Scientist: A cysteine, followed directly by a proline, marks the site on this UPF0033 domain-containing protein from Shewanellaceae. Our binder is an antibody Fv.

The target sequence is: MIIIDLTAYSCPYPLVQTKLNLKQLAVGDKMQLLLSDPGSRQDVPAYLKKTAYPFEIIDDNAQLLSIIVSVI

The starting design is: VH: QVQLQQSGAELAKPGASVNLSCKASGYNFAIHYLHWVKQRPGQGLEWIGYILAEFDLTSYNQQFKDKATLTADKSSSTAYMQLSRLTYEDSSVYYCARDGSEDWRSPKGIDVWGTGTTVTVSS VL: DVLMTQIPLSLPVSLGDQASISCRSSQNLQDSNGNTYLEWYLQKPGQSPKLLIYKASNRFSGVPDRFSGSGSGTDFTLKISRVEAEDLGVYYCFQPFQTPQTFGSGTKLEIK

Structure prediction before any mutation:
Amino acid sequence: MIIIDLTAYSCPYPLVQTKLNLKQLAVGDKMQLLLSDPGSRQDVPAYLKKTAYPFEIIDDNAQLLSIIVSVI
Amino acid sequence: QVQLQQSGAELAKPGASVNLSCKASGYNFAIHYLHWVKQRPGQGLEWIGYILAEFDLTSYNQQFKDKATLTADKSSSTAYMQLSRLTYEDSSVYYCARDGSEDWRSPKGIDVWGTGTTVTVSS
Amino acid sequence: DVLMTQIPLSLPVSLGDQASISCRSSQNLQDSNGNTYLEWYLQKPGQSPKLLIYKASNRFSGVPDRFSGSGSGTDFTLKISRVEAEDLGVYYCFQPFQTPQTFGSGTKLEIK
């Protein structure tokens, strides 16, 4: 499982990278996303819900949002 | 030369709907936030919401959630705002505006604004 | 919602004066990485708003160096070292940190 640390970036860059990596992964793969920017912490989960990619919140605190996304 | 060309003035009656358009050129429209901002005559600026067309994502100021509907057409690089159930309070200038950074790594503000579309609601 | 309070609402000046405009947010606009989400816009009479400052203190491209922004947390200031006729208009602070994104009420810079 790859870990993609996007905590240094602002919206919409983390969302662009999320979509790019989803295109490159195969069905059955997982990736972990680390997000810090307030816009990205809102937009990345919203995009995943809209496109029906399952994800699980691992950590959600003042420093970051960590989620695991499953490619189906 | 990044440009946002907004549609012409609208005159409408109370209860009607209007559709405003904002055609973008000179940049990758789909991957920049496009904001809509309201300004009543002689008054300040109110943020309506944004759309991010590549992802079909919108965010709304709650005050406008039942008033404004934001859409976009990537193939024509055009953003749209529909205003419904118009009242006299909706008479304003409406701006579309690009939020953008050339490298997307940090916020750079709303750097390109359209010239505005005036909507007049009158009986 | 983040309330943005600007003072003064009207700022009469003579050309060549130094001007100072204050903006206060009801919440801290700094993220965990230290980025401060505060912008300044100028709307000249009959024109669209134009970006002056982003991230509290960064001048946008083409903005004269007589404009400077400062502050962090909740208290922010825009300064103009020598006011020129082209600087007249309404100044807005703006926070893109939380939804709804919000503008201040504006400060009108006008001739005495």

Colleague: Every structure and binding outcome here is computed rather than measured. Numbering runs sequentially along each chain, without an antibody scheme.

Scientist: What does heavy-chain Leu57 to Phe do? This CDR-H2 leucine rests against target Asp43 and Ala46.

Colleague: The mutant ranks far lower than the starting design. It has no reliable pose, but the ring may be too bulky against that helix.

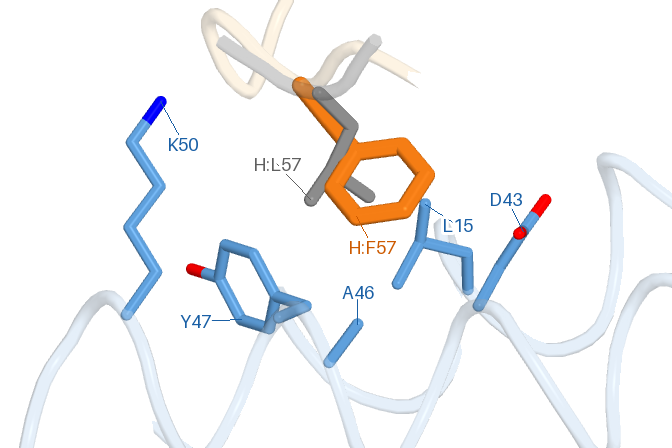
Heavy-chain Leu57 to Phe, with the old side chain gray, the new one orange, and target residues including Asp43 and Ala46 blue. Only one of the repeated predictions is pictured each time, with dashes for its possible hydrogen bonds; the description keeps to bonds found in a majority of the models.

Scientist: And heavy-chain Glu54 to Leu? The glutamate meets target Lys19 through a salt bridge and a backbone hydrogen bond.

Colleague: That is a much poorer predicted binder, with uncertain placement. Leucine cannot pair with the lysine's charge, which probably matters.

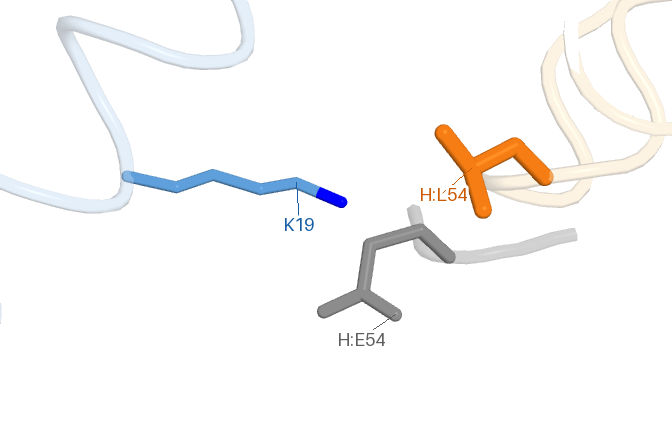
Heavy-chain Glu54 to Leu beside target Lys19.

Scientist: In CDR-H3, what about heavy-chain Trp104 to Pro with Arg105 to Tyr? The originals contact target Tyr13 and Tyr9, respectively.

Colleague: The modelled interface improves greatly, making this the running best. Both contacts persist, and Pro104 forms a backbone-to-backbone hydrogen bond with target Ser10. Heavy-chain Tyr33 gains packing against target Asp43, and heavy-chain Ser59 bonds to target Gln42, while light-chain Asn33 loses its bond to target Ser36. Proline may steady the loop and tyrosine may suit its aromatic neighbour, but neither can be credited alone.

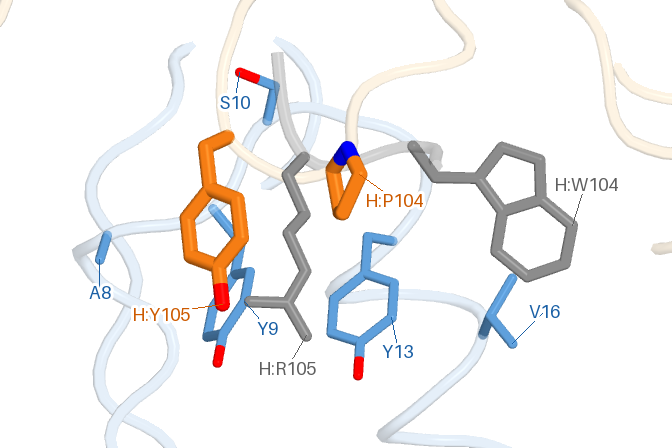
Heavy-chain Trp104 to Pro and Arg105 to Tyr near target Tyr9, Ser10 and Tyr13.

Scientist: On that background, how does heavy-chain Leu57 to Phe fare, again beside target Asp43 and Ala46?

Colleague: It ranks far below the running best and cannot be placed reliably. Any crowding there apparently persists with the new CDR-H3.

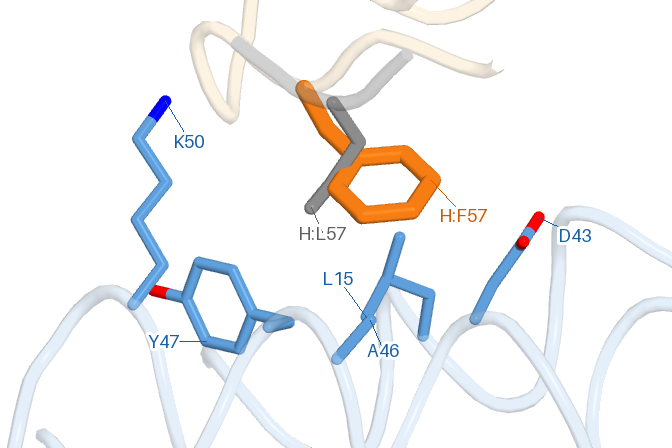
Heavy-chain Leu57 to Phe near target Asp43, Ala46 and Tyr47.

Scientist: Take heavy-chain Tyr105 to Trp with light-chain Asn33 to Gln. The tyrosine lies against target Tyr9, and the CDR-L1 asparagine hydrogen-bonds to target Thr7's backbone.

Colleague: The modelled interaction gets much weaker. Tryptophan still meets target Tyr9, but glutamine only grazes target Ser36. The pose shifts, and heavy-chain Ser59 and Ser106 lose their bonds to target Gln42 and Ser10. Either larger side chain could be displacing the antibody.

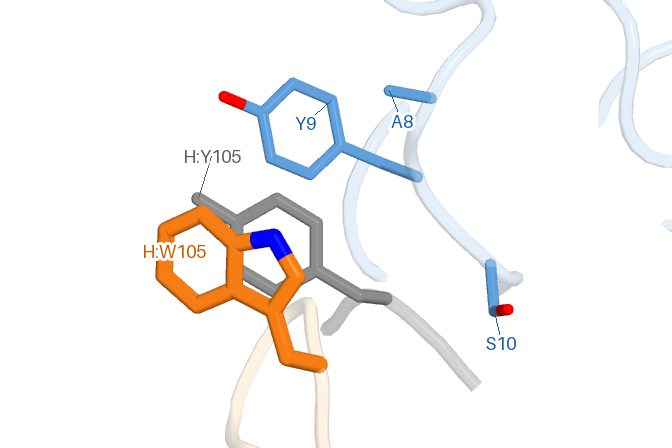
Heavy-chain Tyr105 to Trp beside target Ala8, Tyr9 and Ser10.

Scientist: What about heavy-chain Ser59 to Ala with light-chain Tyr37 to Asn? The serine hydrogen-bonds to target Gln42; the tyrosine bonds to target Asp37 and leans on Pro38.

Colleague: The modelled interface deteriorates sharply. Alanine hardly reaches target Gln42, asparagine makes no lasting contact, and the antibody moves, losing its backbone bonds with target Ser10. Both replacements seem unable to supply the original hydrogen bonds.

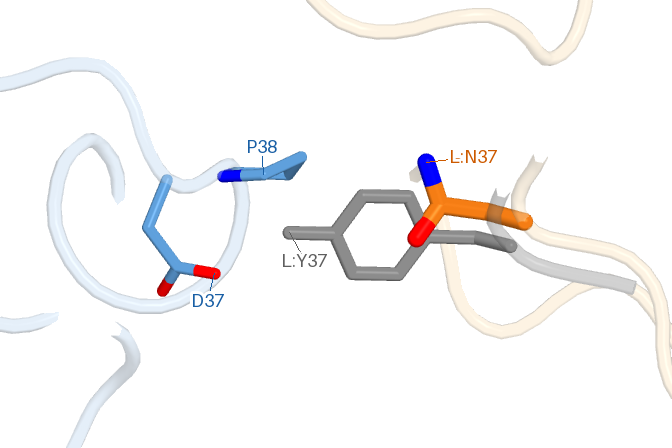
Light-chain Tyr37 to Asn near target Asp37 and Pro38.

Scientist: And heavy-chain Tyr105 to Ser alone, where the ring meets target Tyr9?

Colleague: This mutant ranks far lower, with no dependable pose. Serine keeps a hydroxyl, so the ring's packing is probably what it lacks.

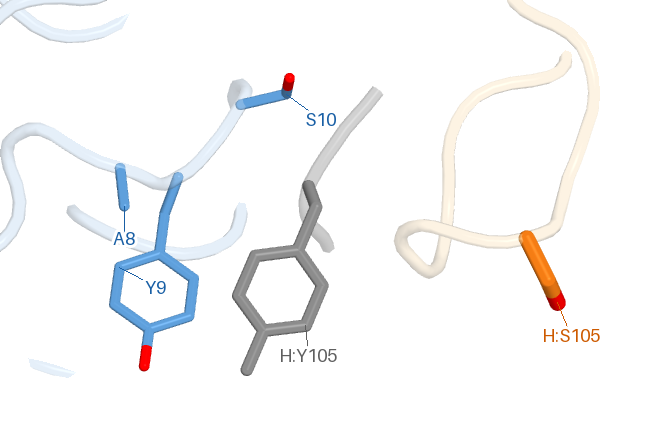
Heavy-chain Tyr105 to Ser, overlaid on the earlier pose beside target Tyr9.

Scientist: Consider heavy-chain Ser59 to Gly with Pro104 to Arg. The serine bonds to target Gln42, and the proline engages target Ser10 and Tyr13.

Colleague: Together they give a much poorer predicted binder whose position is unresolved. Both changes could loosen the backbone, though their effects cannot be separated.

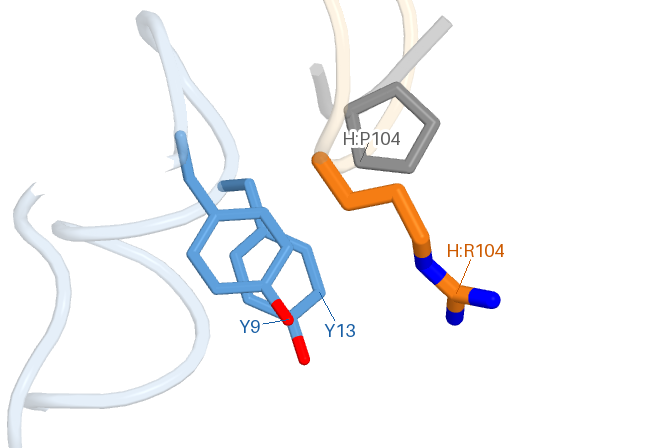
Heavy-chain Pro104 to Arg near target Tyr9 and Tyr13.

Scientist: Heavy-chain Asp56 packs against target Lys50 and forms a salt bridge with it. What does Asp56 to Asn do?

Colleague: The modelled interaction becomes far weaker, leaving no trustworthy pose. Asparagine is similar in size but neutral, which points to the charge.

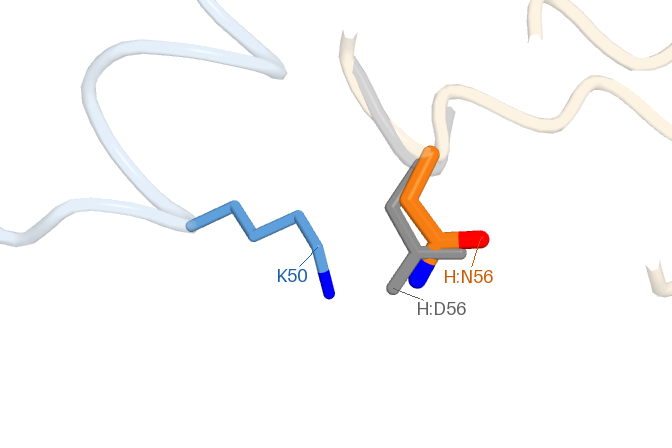
Heavy-chain Asp56 to Asn, overlaid on the earlier pose beside target Lys50.

Scientist: How about heavy-chain Leu57 to Pro, at the contact with target Asp43 and Ala46?

Colleague: It ranks much lower, and its placement is unclear. Proline may distort the backbone while covering less of the helix; like phenylalanine, it suggests that hydrophobicity alone is insufficient.

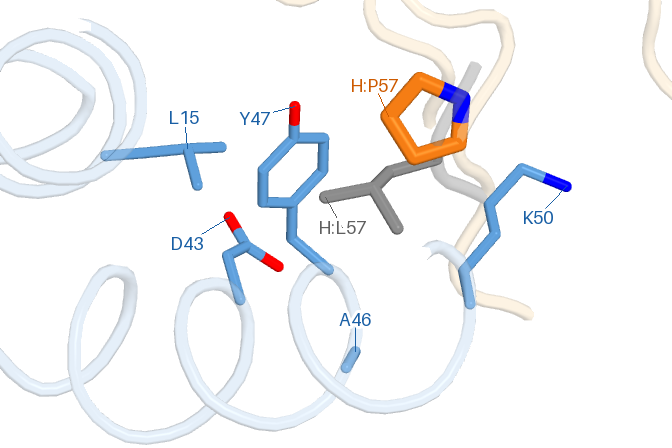
Heavy-chain Leu57 to Pro, overlaid on the earlier pose near target Asp43 and Ala46.

Scientist: Heavy-chain Phe55 sits against target Leu15, Val16, Lys19 and Tyr47. What happens with Phe55 to Gly?

Colleague: The modelled interface deteriorates badly, with no settled pose. Removing the side chain probably leaves this largely nonpolar patch uncovered and CDR-H2 more flexible.

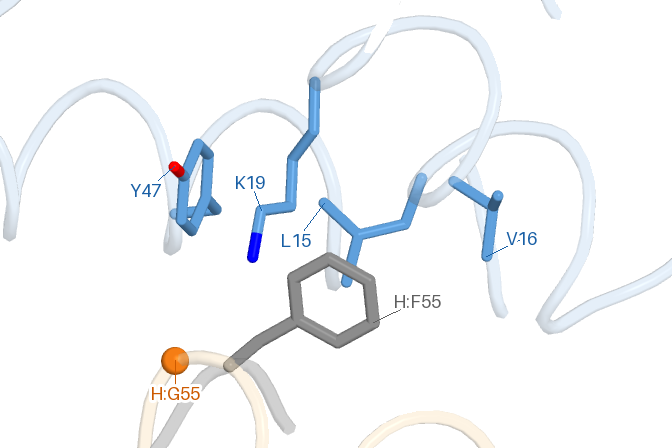
Heavy-chain Phe55 to Gly among target Leu15, Val16, Lys19 and Tyr47.

Scientist: And heavy-chain Ile31 to Leu with Ile110 to Leu? The former, in CDR-H1, grazes target Pro12; the latter, in CDR-H3, has no consistent target contact.

Colleague: That mutant ranks higher and becomes the running best. Leu31 brushes target Pro12 and Val16, while Leu110 remains off the interface. These contacts hardly explain the gain.

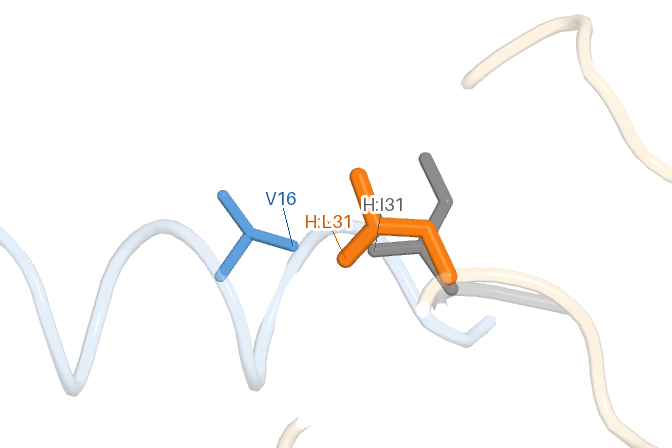
Heavy-chain Ile31 to Leu near target Val16.

Scientist: What of heavy-chain Asp56 to Ser with Ser106 to Asp? Asp56 pairs with target Lys50, and Ser106 has a backbone hydrogen bond with target Ser10.

Colleague: It is a far poorer predicted binder, without a reliable arrangement. Losing the salt bridge would fit the asparagine result, although the CDR-H3 change may contribute.

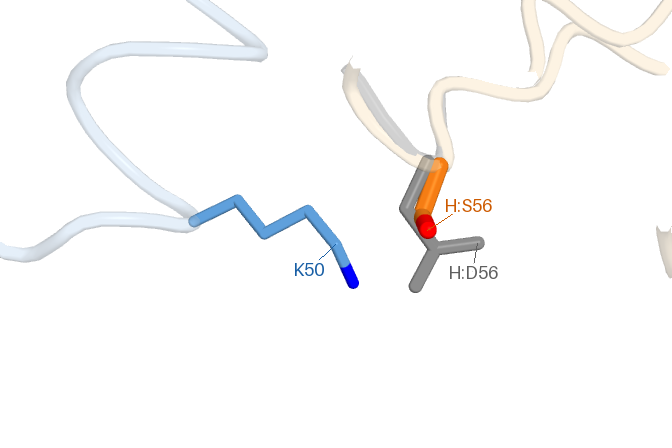
Heavy-chain Asp56 to Ser, overlaid on the earlier pose beside target Lys50.

Scientist: Suppose heavy-chain Ser106 to Thr, at that bond with target Ser10, accompanies light-chain Tyr37 to Val, at the contact with target Asp37 and Pro38?

Colleague: The modelled interaction gets much weaker. Threonine only skims target Ser10, and valine has no stable contact. Heavy-chain Leu57 picks up target Leu15, apparently too little to offset the lost bonds and ring packing.

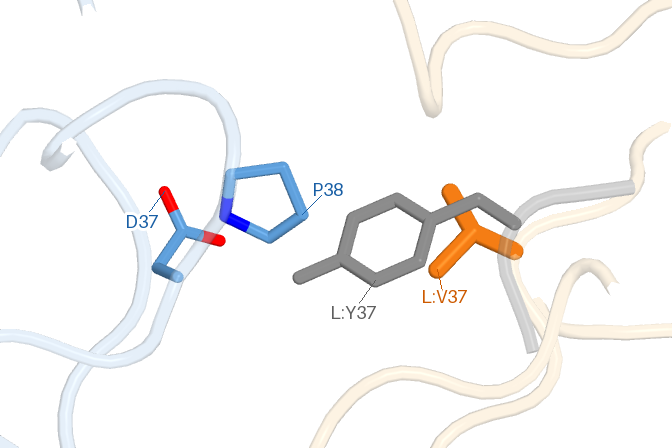
Light-chain Tyr37 to Val near target Asp37 and Pro38.

Scientist: What about heavy-chain Phe55 to Leu with light-chain Tyr37 to Leu? Those rings cover the patches around target Leu15 and Pro38, respectively.

Colleague: The pair ranks far lower and yields no clear pose. Losing the tyrosine's bond to target Asp37 could account for that, so leucine at heavy-chain position 55 cannot be judged separately.

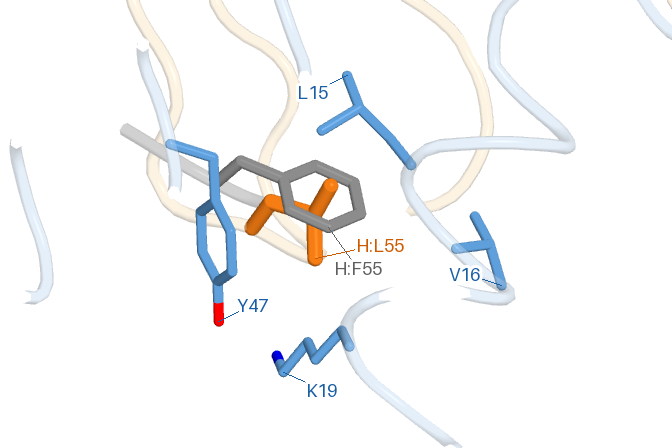
Heavy-chain Phe55 to Leu among target Leu15, Val16, Lys19 and Tyr47.

Scientist: And heavy-chain Phe55 to Val alone, where the ring touches target Leu15, Val16, Lys19 and Tyr47?

Colleague: This is a better predicted binder and the new running best. Valine keeps those contacts except target Val16, which heavy-chain Leu31 now covers. Heavy-chain Leu52 gains target Pro12 and Leu15, though heavy-chain Tyr33 loses its packing against target Asp43. A compact hydrophobic side chain may let its neighbours settle closer while still covering the patch, as glycine cannot.

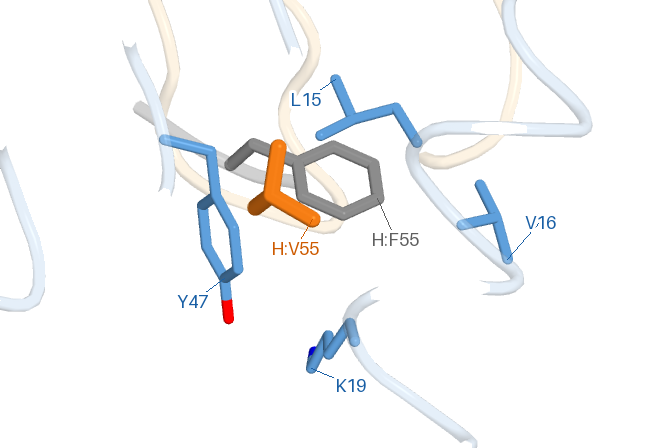
Heavy-chain Phe55 to Val among target Leu15, Val16, Lys19 and Tyr47.

Scientist: Heavy-chain Tyr50, in CDR-H2, hydrogen-bonds to target Gln42 and Asp43 and rests on the latter. What does Tyr50 to Phe do?

Colleague: The modelled interface deteriorates severely, and the pose becomes uncertain. Only the hydroxyl is removed, which implicates its hydrogen bonds.

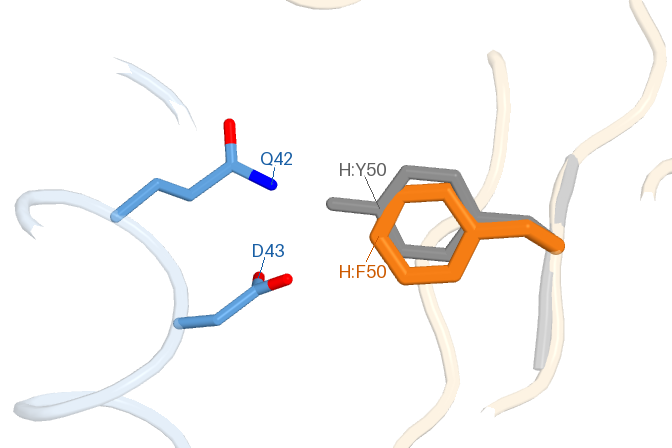
Heavy-chain Tyr50 to Phe, overlaid on the earlier pose near target Gln42 and Asp43.

Scientist: How about heavy-chain Leu57 to Asn with light-chain Asp31 to Asn? The leucine contacts target Asp43, Ala46 and Tyr47; the aspartate touches target Pro38, near the like-charged target Asp37.

Colleague: It ranks far lower, with no dependable placement. Any relief of repulsion may be outweighed by losing leucine's packing, consistent with the other replacements there.

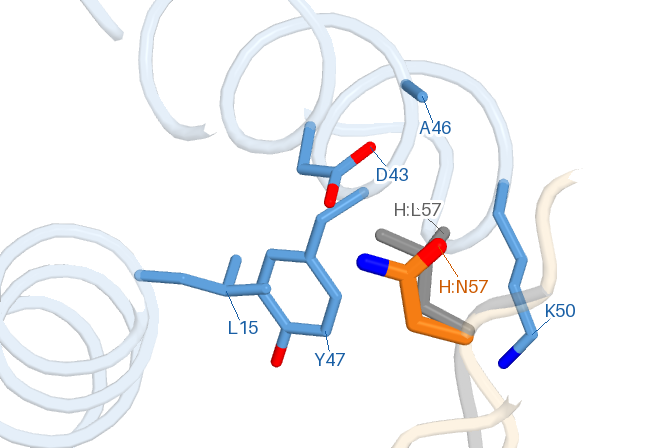
Heavy-chain Leu57 to Asn, overlaid on the earlier pose near target Asp43, Ala46 and Tyr47.

Scientist: Which design comes out best overall?

Colleague: The one carrying heavy-chain Ile31 to Leu, Phe55 to Val, Trp104 to Pro, Arg105 to Tyr and Ile110 to Leu, with the light chain unchanged. It ranks far higher than the start, and its interface is confidently predicted.

Its sequence is: VH: QVQLQQSGAELAKPGASVNLSCKASGYNFALHYLHWVKQRPGQGLEWIGYILAEVDLTSYNQQFKDKATLTADKSSSTAYMQLSRLTYEDSSVYYCARDGSEDPYSPKGLDVWGTGTTVTVSS VL: DVLMTQIPLSLPVSLGDQASISCRSSQNLQDSNGNTYLEWYLQKPGQSPKLLIYKASNRFSGVPDRFSGSGSGTDFTLKISRVEAEDLGVYYCFQPFQTPQTFGSGTKLEIK

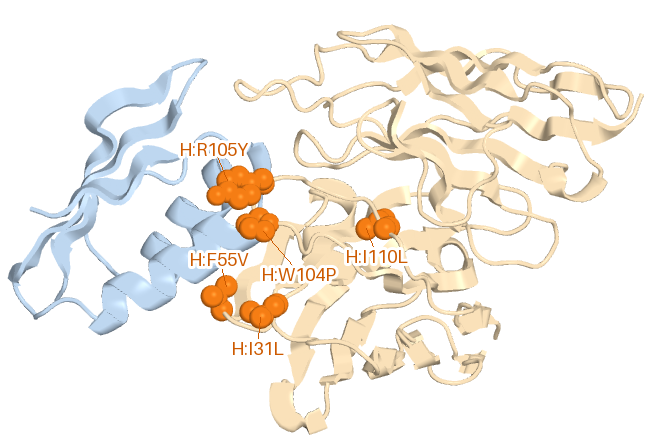
The whole final complex, with the target pale blue, the binder pale orange and the changed side chains as orange spheres.

Scientist: So what does this target want from a binder?

Colleague: Along its helices, the predictions favor acidic heavy-chain Glu54 and Asp56 facing target Lys19 and Lys50, although the final model shows only packing for the second pair. They favor nonpolar heavy-chain Leu31, Leu52, Val55 and Leu57 over target Pro12, Leu15, Val16, Ala46 and Tyr47. Heavy-chain Tyr50 supplies a hydroxyl for target Gln42 and Asp43, while heavy-chain Tyr33, never varied, covers target Cys11 and Pro12.

Along the target's loops, they favor heavy-chain Pro104 with Tyr105 against target Tyr9 and Ser10. Light-chain Tyr37 appears to suit target Asp37 and Pro38, though its replacements all come with another change.

They disfavor neutralizing either heavy-chain acid, removing the Tyr50 hydroxyl or Tyr105 ring, stripping heavy-chain position 55 to glycine, or replacing heavy-chain Leu57 with phenylalanine or proline.